# Side-chain swaps in a nanobody against bacterial guanylate kinase

Target, bacterial guanylate kinase: MAERVEGAEAVSSRADGAEQVEAAPADDVARSVASGEEPPTGELFIISAPSGAGKTTLIHRLLRGDMPDLAFSVSHTTRRPRADEVDGVDYHFVDRATFEASIERGEFLEWAEVHGNLYGTSLREVRPRLESGQDVLLDIDVQGGERVMAEQRDPATSTLGARVHSIFVMPPSFGELEKRLRQRNQDRREQIETRLEVSRWEMSRAEAYDYVIVNDDARYASSVLAAIIQDKRHRGERMRPRVSRILRDFQTA

Starting nanobody, numbered sequentially: EVQLVESGGGLVQPGGSLRLSCAASGFTISEYWMSWVRQAPGKGLEWIGRIFQLGKVQYNPSLESLVTISRDNSKNTLYLQMNSLRAEDTATYYCAREELNRSHGEFEITMDVWGQGTTVTVSS

Structure prediction before any mutation:
């Protein structure tokens, strides 16, 4: 039984969701894979980082780099949008009843509750894009990331049937992370200490990830992120349809 | 099966000392954040402190000079040492396992497993 305790420091935030995203039921989504020929399957790239590591900056630089056939997964939340947030861009803001109904229908790849607000990754944001041959970048916390890796890499539990790659972004040092957290409008030393221990725990999980990027220079770190994605795109099996098309052109004499 | 069992409570005179124990089973305490919490008669829950996964301890500032939290990983046991006890320290003392819930730059600490508590009475 979870219970709030006097004297314990808690980090709080609040918001209410606003807009429903319609999604097909999970079994209908599984049966609605692309009809006809077997199209190329895109791959899922999950990215995690402790707060303050600069993950958002790297993702924004990558997406502005105009890499083709790469989609960013927009999460769902029941939290209300903040003044600078845009529905469908920052989150799909939905009410709690809508979110819970989607849980019952098995429509989330992963979800969690924090401070009474629900957050999740919809299968509708991910599966159709992978089936169309797009790669999907998923910004996810360590707990969700480890669960997605465990579930999607086991054929018995996988709902996507796609390769999953994981990338952890480290700050250049713990000291730099500490500076950034102390520079934020933090009221108490105990709250900062707790946030640092959360970050330390998150960084201790980096070894479970396929790749680690140290974000010392954001331009270089973003180029490493792009290189990881490009590496996976150019494996022989992923390039086979292009090679076959080229070979057919040679046969038109 | 996940369980926490506190022990070591009882009657103690003012100025005395007492060490409480919390034996954990079904999980490894060094893999979790663990807390001590107390509830005086007729009062709400008061957080005493926690030990983080890697061993650092954080205390409620109002209690820091009175208590010491430690653990013995080989016995899977958490301890609370209390010194210079006063009547106001009369309470039921609980240990709790903390769960870190984290999403989208936010986190929440909840106590998902509780012991039944051990009662400490400070009285002459």
């Amino acid at each position: 039984m979870a219970e709030r305790v006097e004297g314990a420091e808690a980090v709080s935030s609040r918001a209410d969701g606003a807009e429903q995203v319609e999604a097909a039921p999970a079994d209908d989504v599984a049966r609605s894979v692309a009809s006809g020929e077997e199209p190329p399957t895109g791959e899922l790239f999950i990215i995690s980082a402790p707060s303050g590591a600069g993950k958002t900056t790297l993702i924004h630089r990558l997406l502005r780099g105009d890499m083709p056939d790469l989609a960013f997964s927009v999460s769902h939340t029941t939290r209300r949008p903040r003044a600078d947030e845009v529905d469908g861009v920052d989150y799909h803001f939905v009410d709690r009843a809508t979110f819970e109904a989607s849980i019952e229908r098995g429509e989330f790849l992963e979800w969690a509750e924090v401070h009474g607000n629900l957050y999740g990754t919809s299968l509708r944001e991910v599966r159709p894009r992978l089936e169309s041959g797009q790669d999907v970048l998923l910004d996810i916390d360590v707990q969700g990331g480890e669960r997605v890796m465990a579930e999607q890499r086991d054929p018995a539990t996988s709902t996507l049937g796609a390769r999953v790659h994981s990338i952890f972004v480290m700050p250049p040092s713990f000291g730099e992370l500490e500076k950034r957290l102390r520079q934020r409008n933090q009221d108490r030393r105990e709250q900062i200490e707790t946030r640092l221990e959360v970050s330390r725990w998150e960084m201790s999980r980096a070894e479970a990830y396929d790749y680690v990027i140290v974000n010392d220079d954001a331009r270089y770190a973003s180029s490493v992120l792009a290189a990881i994605i490009q590496d996976k795109r150019h494996r022989g099996e992923r390039m086979r349809p292009r090679v076959s098309r080229i070979l057919r052109d040679f046969q038109t004499a | 099966e996940v369980q926490l069992v506190e022990s070591g409570g009882g009657l103690v005179q003012p100025g005395g000392s007492l060490r409480l124990s919390c034996a954990a089973s079904g999980f490894t305490i060094s893999e979790y954040w663990m807390s001590w919490v107390r509830q005086a008669p007729g009062k709400g829950l008061e957080w005493i402190g926690r030990i983080f996964q890697l061993g650092k301890v954080q205390y409620n500032p109002s209690l820091e000079s009175l208590v010491t939290i430690s653990r013995d990983n080989s016995k899977n046991t958490l301890y609370l040492q209390m010194n210079s006890l006063r009547a106001e320290d009369t309470a039921t003392y609980y240990c709790a396992r903390e769960e870190l819930n984290r999403s989208h730059g936010e986190f929440e600490i909840t106590m998902d497993v509780w012991g039944q508590g051990t009662t400490v009475t400070v009285s002459s």

All structures and binding effects here are computed rather than measured, and may be mistaken.

## Step 1: S103->G

Q: In the binder's CDR3 loop, S103 rests on target Y119 and hydrogen-bonds through its backbone to target D141. What happens without its side chain?

A: The variant underperforms in silico, so the starting design remains the template, the best design so far. No reliable pose emerges, but glycine may make the loop too flexible.

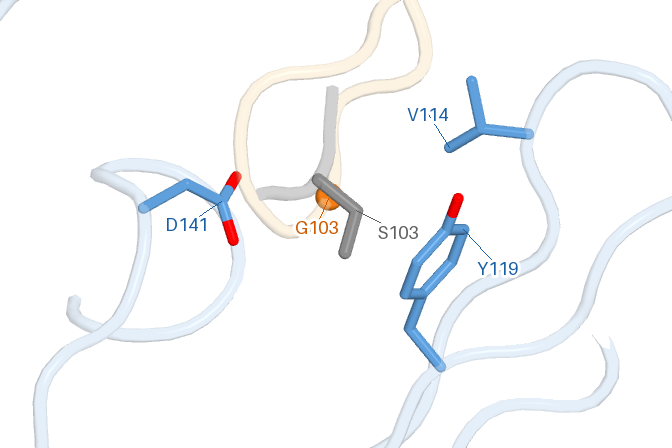
S103->G near target V114, Y119 and D141, with the old side chain gray, the new residue orange and the target's residues blue. Dashes in these pictures mark polar contacts in a single prediction; the text counts only contacts that most of the models share.

## Step 2: N101->E

Q: Binder N101, in CDR3, only grazes target E113, V114 and Q143. How does a negative charge fare here?

A: It is predicted to weaken binding and is dropped. The new contacts are uncertain, though repulsion from target E113 is plausible.

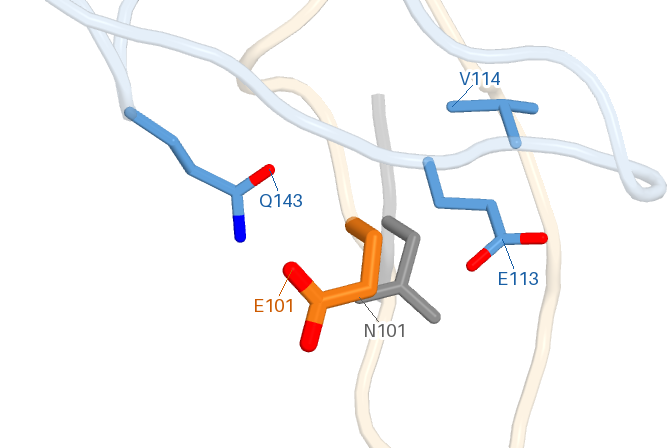
N101->E overlaid on the template's pose, near target E113, V114 and Q143.

## Step 3: R50->M + F52->N + G105->P + D112->G

Q: In the binder's CDR2, R50 brushes target T194 and F52 lies against target E197. In its CDR3, G105 grazes target D141 and D112 has no lasting contact. What if all four change?

A: The result is far inferior by the score, lacks a dependable pose and is discarded. Lost aromatic packing or a loop strained by proline could contribute, but the swaps cannot be separated.

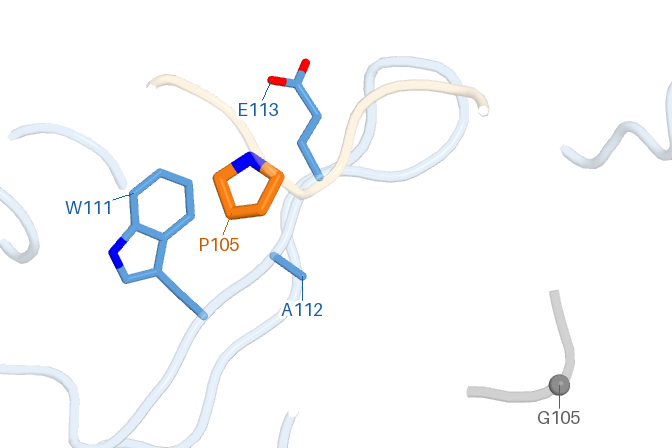
G105->P overlaid on the template's pose, with target W111, A112 and E113.

## Step 4: Q58->Y

Q: Binder Q58, in CDR2, hydrogen-bonds to T194 and the backbone of E190 on a target helix. What does tyrosine do in its place?

A: The swap is expected to hurt, so Q58 stays. The complex cannot be modelled confidently; a bulky ring probably cannot reproduce the amide's bonds.

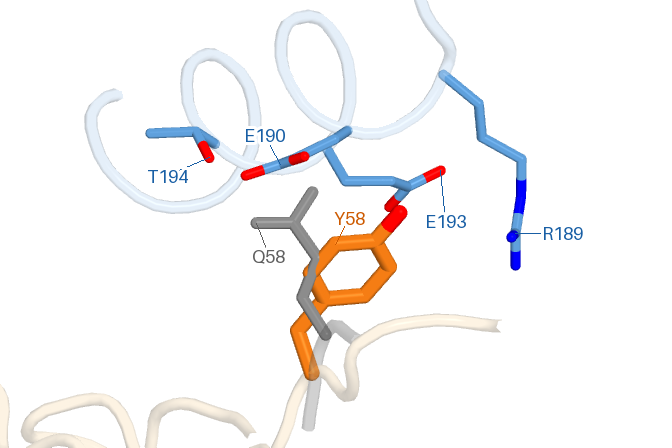
Q58->Y beside target R189, E190, E193 and T194.

## Step 5: W33->K + R102->Q + H104->L + F107->L

Q: Binder W33 (CDR1) and F107 (CDR3) both cover target T194 and V198. Binder R102 forms a salt bridge with target E202, while binder H104 meets target S75, Y91, Y119 and D141. What comes of replacing them together?

A: This variant is predicted to bind far more weakly, and the template stands. No trustworthy pose shows why, though giving up three rings and a charge pair at once is a likely cause.

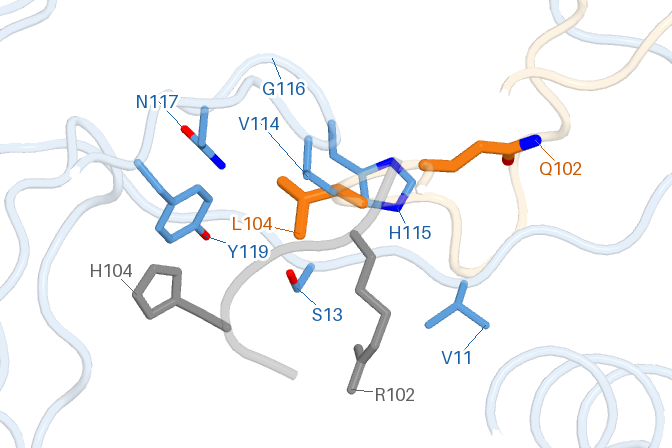
R102->Q + H104->L overlaid on the template's pose, with target V114, H115, N117 and Y119.

## Step 6: L100->I

Q: Binder L100, in CDR3, sits against target V198 and W201, its backbone bonded to target Q143. Does moving the side chain's branch matter?

A: Isoleucine outperforms leucine in silico and enters the template. It keeps the Q143 bond and W201 contact but loses V198. The contacts do not explain the gain; branching nearer the backbone might steady the loop.

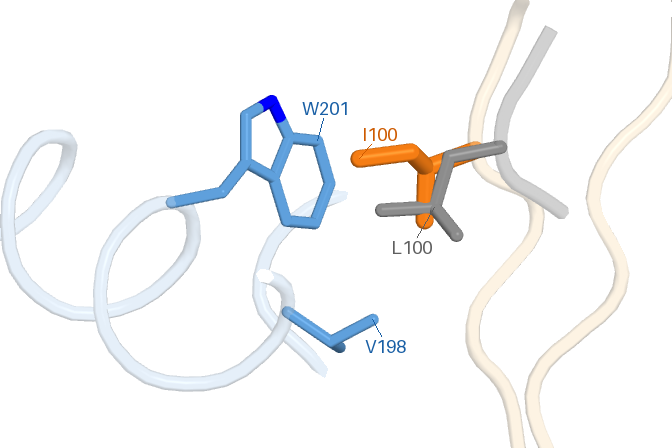
L100->I beside target V198 and W201.

## Step 7: H104->N

Q: Binder H104 nestles against target Y91 and Y119, hydrogen-bonding to target S75 and, by its backbone, to target D141. How does a small amide compare?

A: Asparagine is inferior by the score, and histidine stays. N104 still touches both tyrosines and now bonds to Y91, but the S75 and D141 bonds disappear, apparently a poor trade.

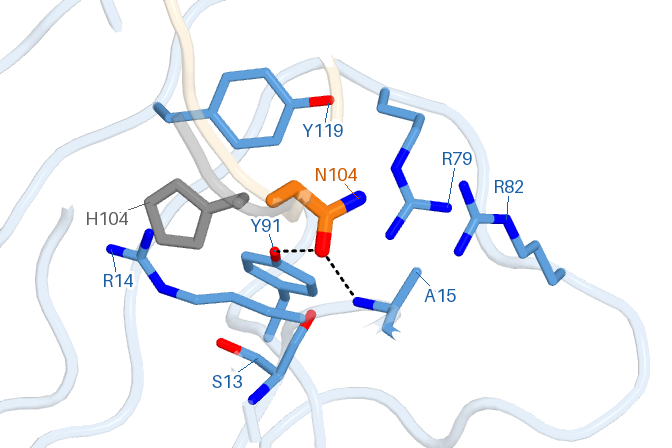
H104->N among target R79, R82, Y91 and Y119.

## Step 8: Q53->I

Q: In the template, binder Q53 of CDR2 only skims target W201. What does a branched, nonpolar residue do beside that ring?

A: Binding is predicted to weaken, so the swap is set aside. With no reliable pose the cause is unclear, although isoleucine's shape may fit this loop poorly.

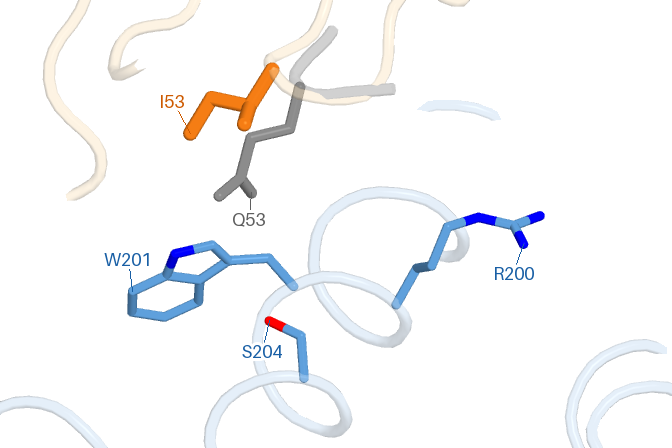
Q53->I near target R200, W201 and S204.

## Step 9: F52->K + Q58->N + R102->K + E108->L

Q: Binder F52 leans on target E197, binder Q58 bonds to target E190 and T194, binder R102 pairs with target E202, and binder E108 bonds to the backbone of target H115. How does this set of swaps fare?

A: It underperforms by a wide margin in silico and is not kept. Its placement is uncertain. Similar residues still differ in reach and bonding geometry, and leucine's side chain cannot hydrogen-bond, so several losses may add up.

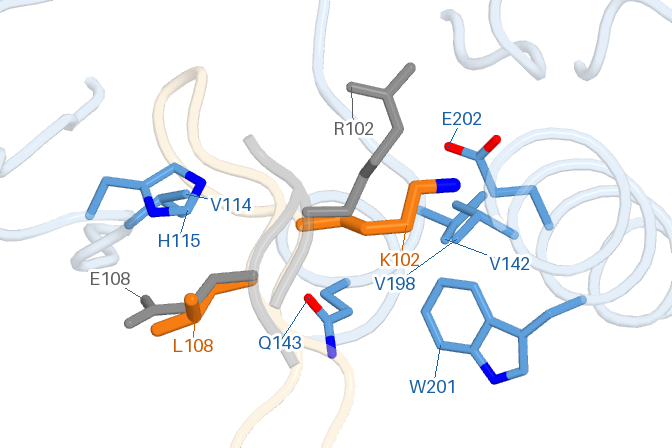
R102->K + E108->L overlaid on the template's pose, near target V114, H115, Q143 and E202.

## Step 10: E99->K

Q: Binder E99, in CDR3, makes only glancing contact with target Q143. What follows from reversing its charge?

A: The variant is predicted to bind more tightly and becomes the template. K99 has no steady target partner, so contacts offer no explanation. A positive charge may suit the site's many acidic residues from a distance.

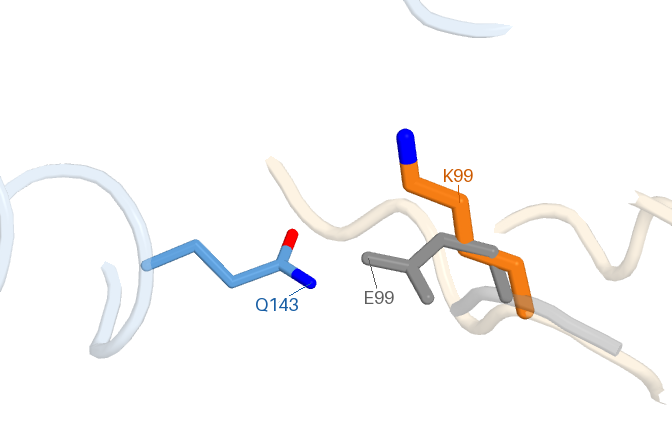
E99->K with target Q143.

## Step 11: L54->F

Q: Binder L54, in CDR2, lies along target R200. What is the effect of an aromatic ring there?

A: It is expected to help, and F54 is carried forward. The binder shifts, and the ring touches target S204 as well as R200, perhaps covering more of the helix.

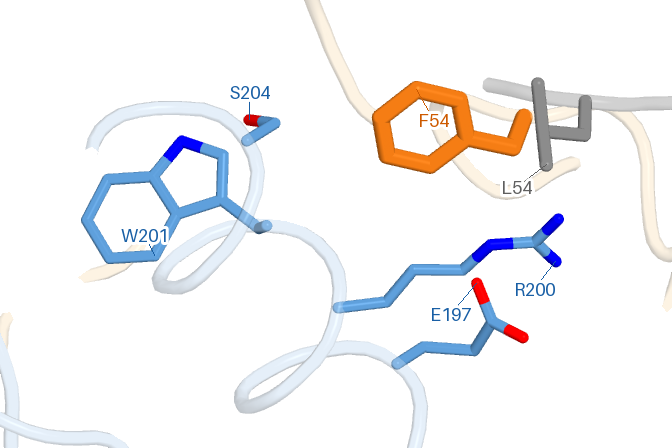
L54->F beside target E197, R200, W201 and S204.

## Step 12: I100->N

Q: Binder I100 presses against target W201 and makes a backbone bond to target Q143. What about a polar residue of similar size?

A: Asparagine is predicted to weaken binding greatly, so I100 stays. The backbone bond survives, but this position loses W201. In the shifted pose, binder F54 reaches that ring while binder Q58 loses its bond to target T194. This spot seems to need a hydrophobic side chain.

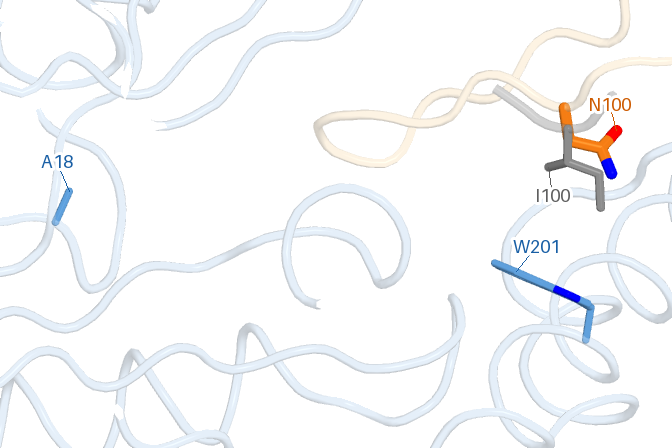
I100->N with target A18 and W201.

## Step 13: F107->P

Q: Binder F107 spans target T194, R195 and V198, with a backbone bond to target H115. How does proline compare?

A: By the score it is inferior, leaving the template unchanged. P107 holds only H115 and V198. Binder E106 trades target R82 for R195 and gains a bond to H115, while binder H104 loses target S75. Proline probably covers too little of the helix and reshapes the loop.

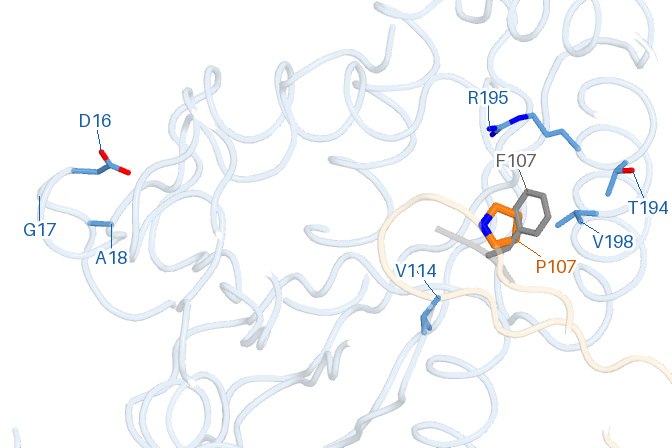
F107->P near target V114, T194, R195 and V198.

## Step 14: W33->S

Q: Binder W33 lies across target T194, E197 and V198. What happens with a small polar side chain instead?

A: Serine underperforms in silico and is not adopted. It makes no lasting target contact. The pose shifts, bringing binder Q53, K56 and I100 against target W201, E197 and V198 respectively, which apparently does not make up for the ring.

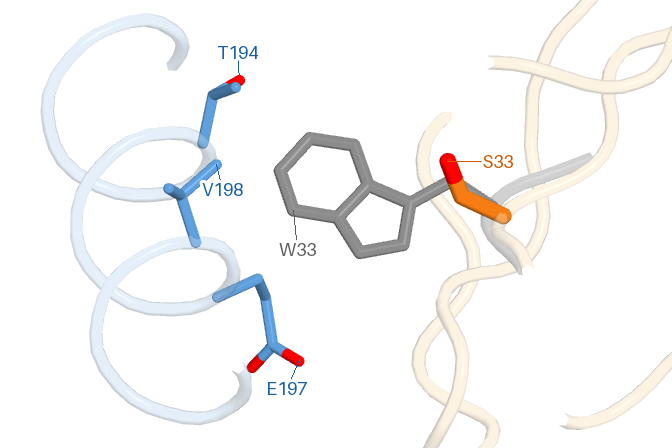
W33->S facing target T194, E197 and V198.

## Step 15: W33->I + Q53->M + F54->L + S103->Y

Q: Binder W33 covers target T194, E197 and V198, and binder Q53 grazes target W201 and S204. Binder F54 meets target R200 and S204, and binder S103 rests on target Y119. What do these swaps do together?

A: The combination is superior by the score and becomes the template. Binder Y103 hydrogen-bonds to target S75, E110 and T121 and lies against target Y119 and G120. Binder M53 and L54 both reach target W201, with L54 also holding R200 and S204, while binder I33 merely brushes target V198.

The pose moves too. Binder K56 forms a salt bridge with target E197, binder I100 exchanges target W201 for V198, and binder I100 and R102 lose their backbone bonds to target Q143. Tyrosine's reach into a polar pocket may explain the gain, but no swap here is tested alone on this template.

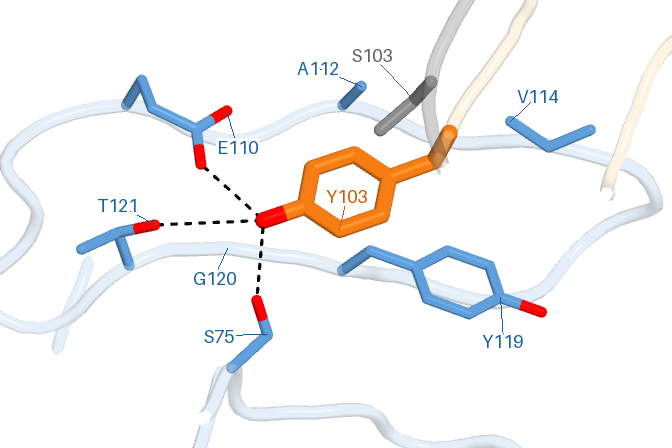
S103->Y among target S75, E110, Y119, G120 and T121.

## What this target wants from a binder

The best design overall comes from step 15 and far outperforms the start in silico. It carries W33->I + Q53->M + E99->K + L100->I + S103->Y, with position 54 back at leucine.

Its sequence: EVQLVESGGGLVQPGGSLRLSCAASGFTISEYIMSWVRQAPGKGLEWIGRIFMLGKVQYNPSLESLVTISRDNSKNTLYLQMNSLRAEDTATYYCAREKINRYHGEFEITMDVWGQGTTVTVSS

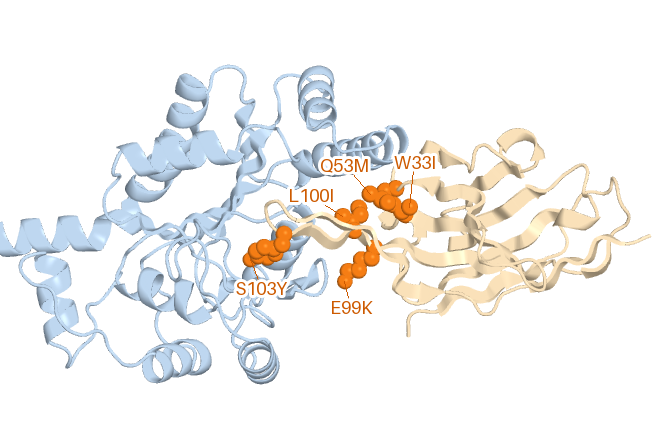
The whole final complex, with the target pale blue, the binder pale orange and side chains that differ from the start as orange spheres.

Along the target helix from T194 to S204, the predictions favor hydrophobic cover from binder F52, M53, L54, I100 and F107. Phenylalanine also suits binder position 54. Positive side chains complement the helix's acids, with binder K56 at target E197 and binder R102 at target E202.

Around target S75, Y91 and Y119, they favor rings that can hydrogen-bond, as binder Y103 and H104 do. Acidic binder E106 and E108 engage target R82 and H115 respectively. Lysine is preferred to glutamate at binder position 99, despite having no steady contact.

In the binder, the predictions argue strongly against polar asparagine at 100, and also against glutamate at 101, glycine at 103, asparagine at 104, proline at 107, isoleucine at 53 and tyrosine at 58. Shrinking W33 to serine alone is expected to hurt, and isoleucine there is supported only alongside its companion swaps.